# Side-chain choices for a minibinder against a PTS EIIA domain

The surface this binder covers combines hydrophobic side chains, exposed loop backbone and several charged residues. It belongs to the PTS EIIA type-2 domain of the multiphosphoryl transfer protein from Haemophilus influenzae, and the 79-residue minibinder meets it mainly through its first helix.

Target sequence: LELSESNIHLNANAIDKQQAIEMAVSALVQAGNVENGYLQGMLARELQTSTFLGNGIAIPHGTLDTRLMVKKTGVQVFQFPQGIEWGEGNIAYVVIGIAARSDEHLSLLRQLTHVLSDEDTAAKLAKITDVAEFCAILMGE

Starting binder, the initial lead: MTEAQRELKRLRVGLRANSVALELLRRVLSGRGEPAKGKIAEIDKARDEIDRYLGANLSPEETQRKLDDIFRRLEALMQ

This is the structural model for those sequences.
Amino acid sequence: LELSESNIHLNANAIDKQQAIEMAVSALVQAGNVENGYLQGMLARELQTSTFLGNGIAIPHGTLDTRLMVKKTGVQVFQFPQGIEWGEGNIAYVVIGIAARSDEHLSLLRQLTHVLSDEDTAAKLAKITDVAEFCAILMGE
Amino acid sequence: MTEAQRELKRLRVGLRANSVALELLRRVLSGRGEPAKGKIAEIDKARDEIDRYLGANLSPEETQRKLDDIFRRLEALMQ
């Protein structure tokens, strides 16, 4: 499983968390990762507990009930430079929508979160305008 | 913000990220019946532990040790 520039959407805009999640699922559907019904799973999962990690990063994903809607494992990364309210005063600038069919996502997720656990790196990603640079930083290059 | 505070913040992001990784692995395993039952129980235990660590007032050194333990257990679950 690899992250490519086609899975990264810089300078995106959304009015709220729900719209950001809708955009992430739409990208996952278009890329062939999930069926359309996955949206309700991702929204329902977010209601259980927030998927905010810290450092302006959120990783919305689906519920157990929607795992069979995952056609292939994948991620779609959105940068929202203006910030999206993610609950409890948390503001997300990078939203990583994820769908997993197998354990192949684990190494990618670990790499992305290792990079994003660094506050300065996460802040830089919120402002980058070059998709190749964004991708390289996420991949630890 | 102090260096210790930055380090704790980084480690807490790591704990939350590992909880998500465990959650996703649990979903993958949930369709596999009896052979996965023990792994699912270990995942549930690890996620409960992470919740407790995030709610506690741990030092950066204590948090690092807990994160290292969680990481090793996640790797063992993946074989």

No experiments stand behind these structures or binding outcomes; all are computed predictions.

## 1. Ala17→Asp

For binding to the target, Ala17→Asp is predicted to be very harmful. The binder's Ala17, in helix 1, rests against target Thr113, while the aspartate variant has no reliable modelled placement. Burying a charge there is probably costly.

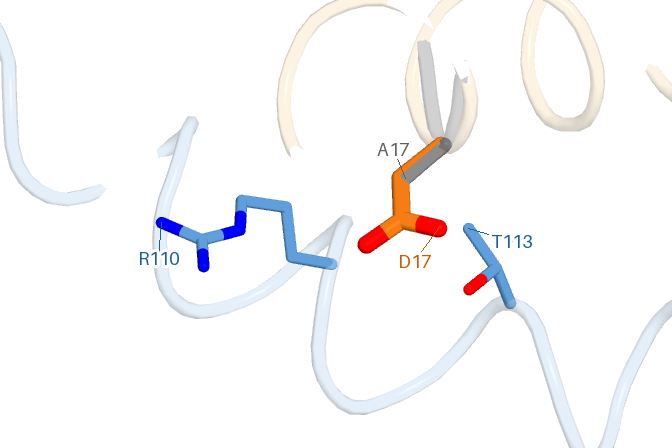
Ala17→Asp near target Arg110 and Thr113, with the old binder overlaid on the new pose (old side chain gray, new orange, target residues blue). Dashes in these pictures mark polar contacts in a single prediction; some don't hold up in repeat predictions, and the text doesn't count them.

## 2. Leu24→Ile

The short version for Leu24→Ile: likely slightly worse binding. Leucine reaches from helix 1 to target His61, Ile98, Ala100 and His105, whereas isoleucine meets Leu106 instead. Branching nearer the backbone may fit this pocket less well.

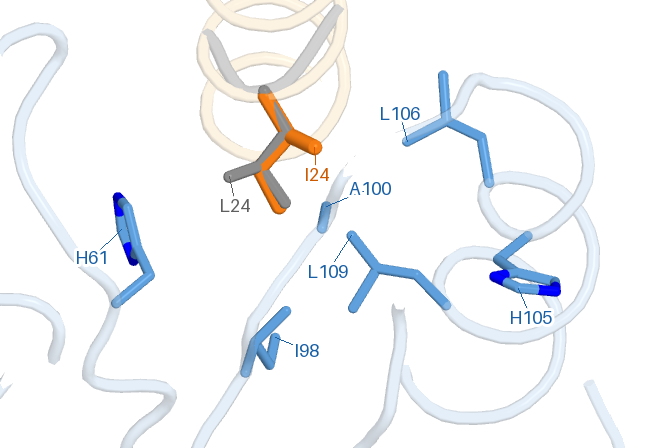
Leu24→Ile among target His61, Ile98, Ala100, His105 and Leu106.

## 3. Leu24→Thr

One would expect the Leu24→Thr design to bind far more weakly than the current lead. No dependable complex emerges. Threonine branches like isoleucine but is smaller and polar, so it probably leaves leucine's pocket poorly filled.

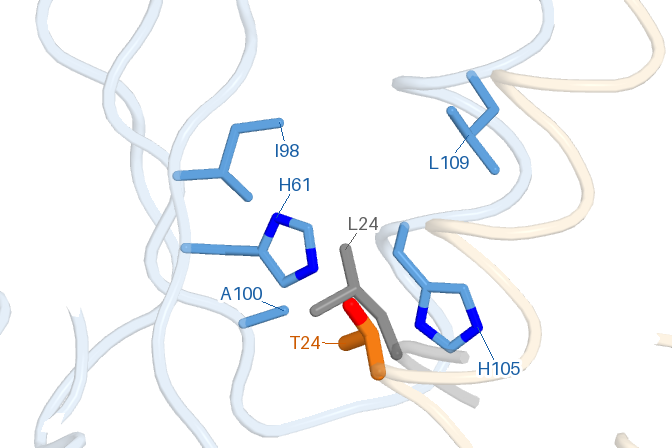
Leu24→Thr with target His61, Ile98, Ala100 and His105.

## 4. Ala17→Trp

The predicted effect of Ala17→Trp is reduced target engagement. Tryptophan keeps alanine's contact with target Thr113 and adds Leu53, Ile59, Leu109, Leu112 and Leu116, but binder Glu23 stops packing against target Arg45. The ring may be too bulky for the helix to sit comfortably.

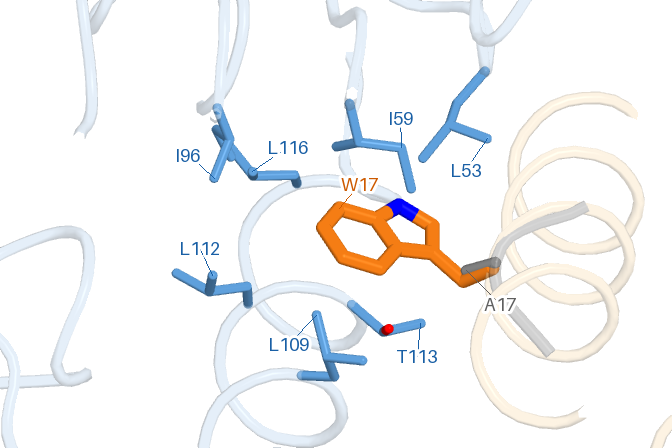
Ala17→Trp among target Leu53, Ile59, Leu109, Thr113 and Leu116.

## 5. Arg10→Ser

With Arg10→Ser, computed binding comes out weaker than for the current lead. Early in helix 1, serine hydrogen-bonds to target Ser117 but gives up arginine's salt bridge to Asp118. Binder Arg16 also loses its backbone hydrogen bond to target Leu53. The new bonds apparently do not compensate.

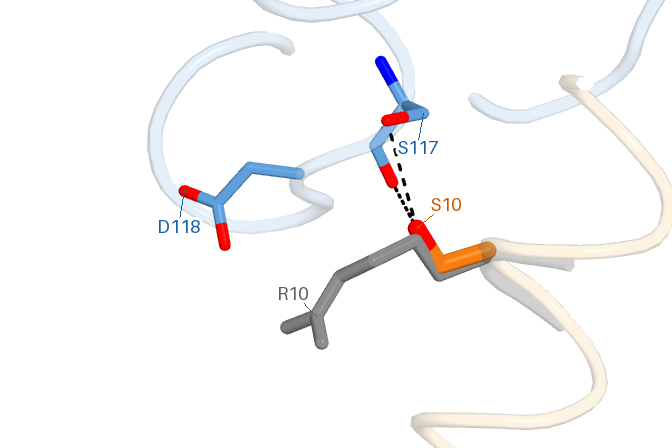
Arg10→Ser beside target Ser117 and Asp118.

## 6. Gly31→Ser

With Gly31→Ser, this binder is predicted to grip the target worse. Both residues only graze target Arg67 from the loop after helix 1, so contacts do not explain the result. The loop may need glycine's backbone freedom.

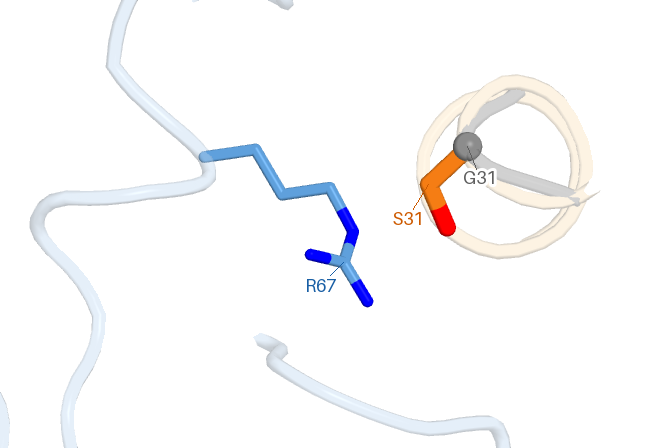
Gly31→Ser near target Arg67.

## 7. Val28→Ile

For predicted binding, Val28→Ile is harmful. At the end of helix 1, valine touches target Ser102, and the larger isoleucine also reaches Arg101 and Asp103. These added contacts offer no clear reason for the decline.

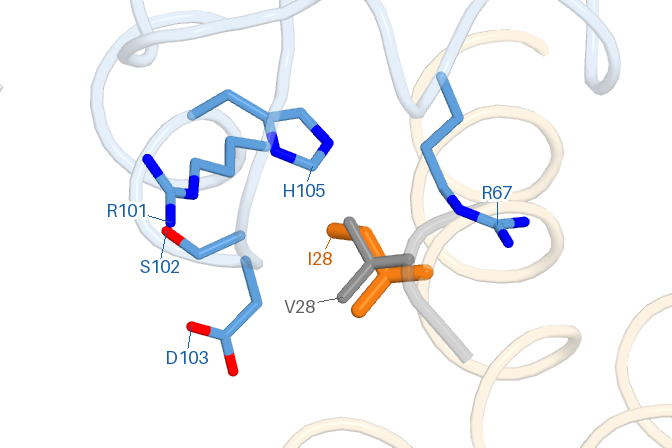
Val28→Ile beside target Arg101, Ser102 and Asp103.

## 8. Ala21→Trp and Gly31→Gln

The short version for Ala21→Trp with Gly31→Gln: likely worse binding. Binder Ala21, in helix 1, hardly reaches the target, while tryptophan presses against target Ile59, Leu109, Arg110 and Thr113. The glutamine adds hydrogen bonds to target Arg67. Excess bulk, loss of glycine or both could be responsible.

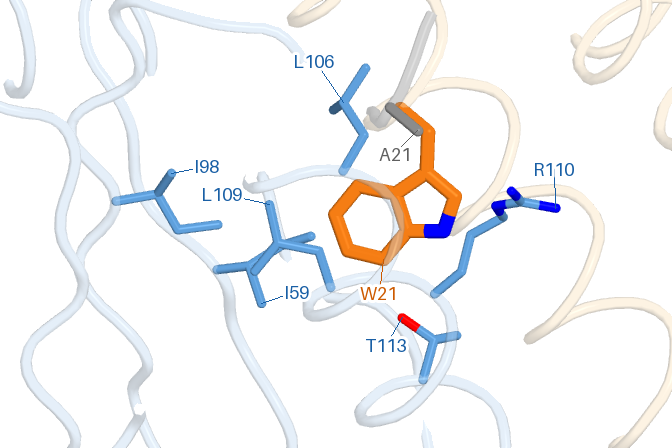
Ala21→Trp among target Ile59, Leu109, Arg110 and Thr113.

## 9. Val20→Trp

One would expect Val20→Trp to weaken binding greatly. Valine sits midway along helix 1 against target Ile59 and His61, and the tryptophan design cannot be placed with confidence. There is probably no room for the ring.

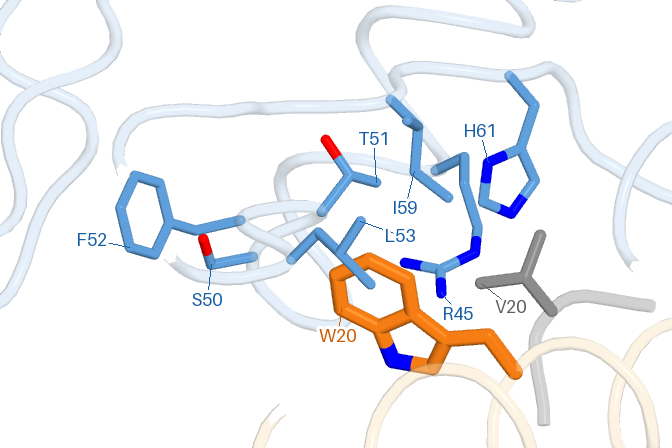
Val20→Trp with target Phe52, Leu53, Ile59 and His61.

## 10. Arg10→Ser and Ala21→Val

Modelled target engagement with Arg10→Ser and Ala21→Val is comparable to that of the current lead. Serine again forfeits the bridge to target Asp118, while valine fills space against Leu106, Leu109 and Arg110. Since Arg10→Ser alone is unfavorable, valine's packing plausibly offsets it. Neither replacement is kept.

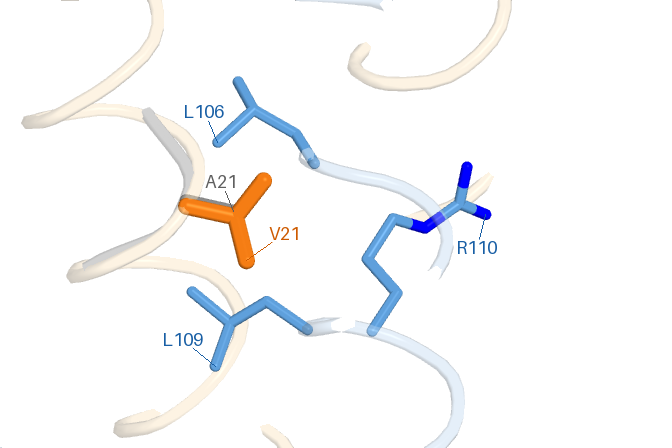
Ala21→Val beside target Leu106, Leu109 and Arg110.

## 11. Ser30→Val

With Ser30→Val, computed binding comes out stronger than for the current lead. In the loop after helix 1, serine only brushes target Leu64 and Arg67. Valine settles against Leu64, probably burying more hydrophobic surface. This design becomes the current lead.

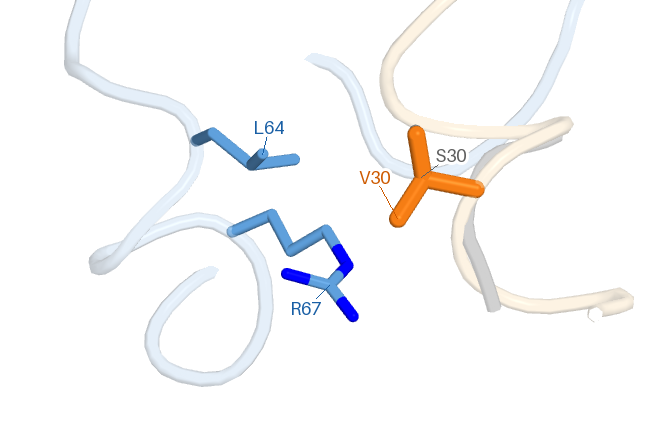
Ser30→Val near target Leu64 and Arg67.

## 12. Ala21→Ile and Val28→Ile

With Ala21→Ile and Val28→Ile, the binder is predicted to grip better. Binder Ile21 closes the gap to target Leu109 and Arg110, and binder Ile28 again spans target Arg101, Ser102 and Asp103. Binder Arg32 also gains a salt bridge to that aspartate.

A medium-sized hydrophobic residue at position 21 fits the pattern of design 10, but neither replacement is tested alone on this lead, so the credit belongs to the pair. Both carry forward.

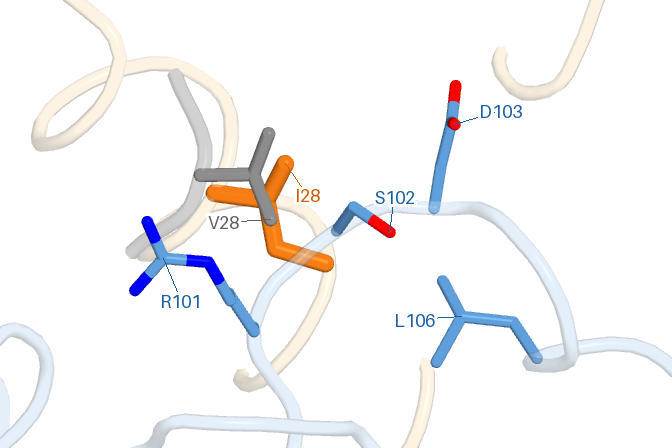
Val28→Ile with target Arg101, Ser102, Asp103 and Leu106.

## 13. Glu75→Asp

For binding, Glu75→Asp is predicted to be inconsequential. In the current lead, this helix 3 glutamate makes only glancing contact with target Arg110. Aspartate forms a salt bridge there, but binder Val20 loses contact with target His61, so gains and losses may cancel. Glutamate stays.

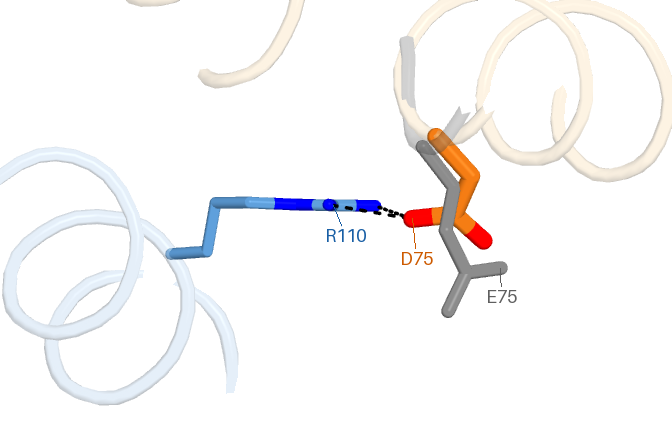
Glu75→Asp beside target Arg110.

## 14. Arg27→Gln

The short version for Arg27→Gln: likely much better binding. Late in helix 1, arginine puts a positive charge near target Arg45. Glutamine preserves the hydrogen bond to the target's Gly62 backbone and the contact with Leu64, and trades Thr63 for Arg67. Relief of charge repulsion is a plausible explanation. The replacement joins the current lead.

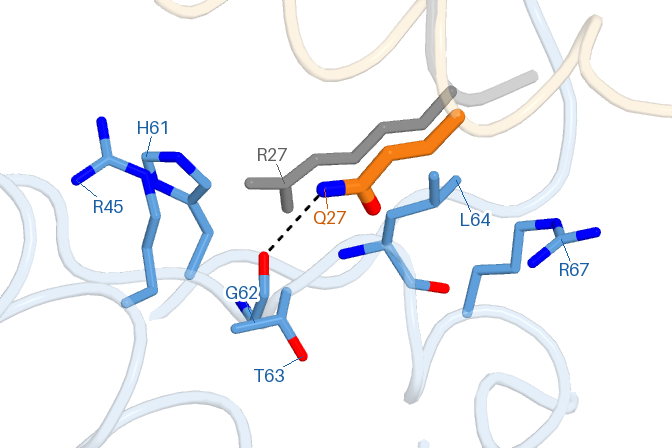
Arg27→Gln among target Arg45, Gly62, Leu64 and Arg67.

## 15. Glu23→Trp

One would expect the Glu23→Trp design to bind far more weakly than the current lead. From helix 1, glutamate forms a salt bridge with target Arg45 and a hydrogen bond with His61. Tryptophan merely skims them, suggesting that those polar interactions matter considerably.

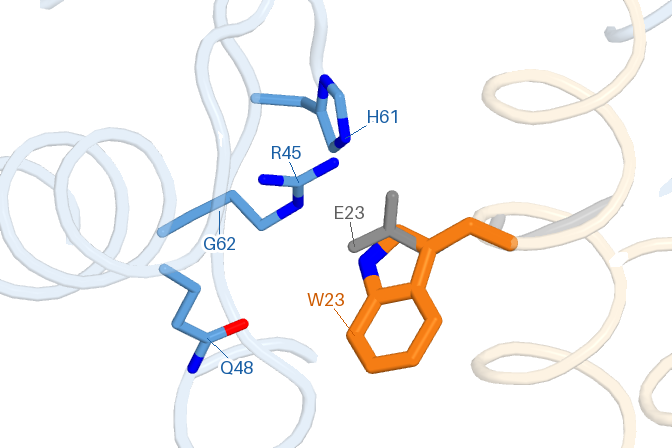
Glu23→Trp near target Arg45, Gln48 and His61.

## 16. Arg16→Ile

Arg16→Ile leaves predicted target engagement comparable to that of the current lead. Both helix 1 side chains lie against target Leu53, but only arginine hydrogen-bonds to its backbone. That bond may be dispensable, or offset by a new one from binder Lys9 to target Asn55. Arginine stays.

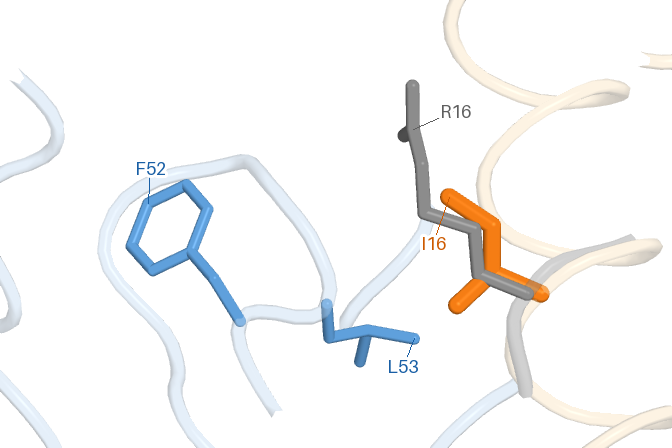
Arg16→Ile beside target Phe52 and Leu53.

## What this target wants from a binder

Design 14 is the best overall, with predicted binding far better than at the start. It carries Ala21→Ile, Arg27→Gln, Val28→Ile and Ser30→Val.

Final sequence: MTEAQRELKRLRVGLRANSVILELLRQILVGRGEPAKGKIAEIDKARDEIDRYLGANLSPEETQRKLDDIFRRLEALMQ

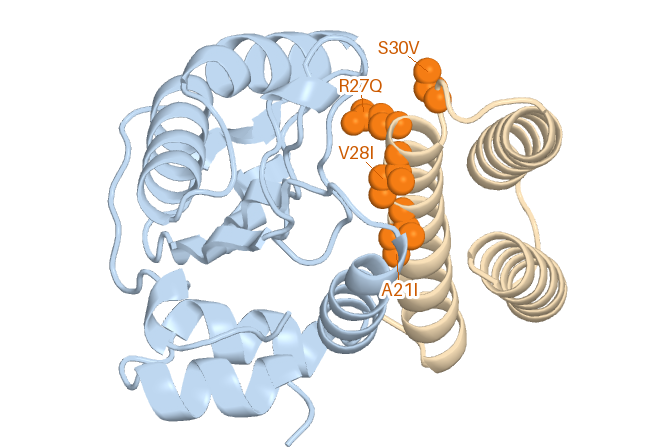
The final complex, with the target pale blue, the binder pale orange and side chains that differ from the start as orange spheres.

The predictions favor a closely fitted hydrophobic face on binder helix 1: alanine at 17 against target Thr113, valine at 20 against Ile59 and His61, and leucine at 24 against His61 and Ala100. Isoleucines at binder positions 21 and 28 are favored together, although Ile28 alone is not. Valine at 30 extends the packing to target Leu64.

Around that face, they favor the binder's Glu23 opposite target Arg45 and His61, and neutral Gln27 bonding to the target's Gly62 backbone. Binder Arg10 and Gly31 are best retained, while positions 16 and 75 tolerate the replacements tried.

They disfavor charge at binder position 17, a small polar residue at 24, positive charge at 27, and tryptophan at 17, 20 or 23. Matching size and charge appears to matter more than simply adding contacts.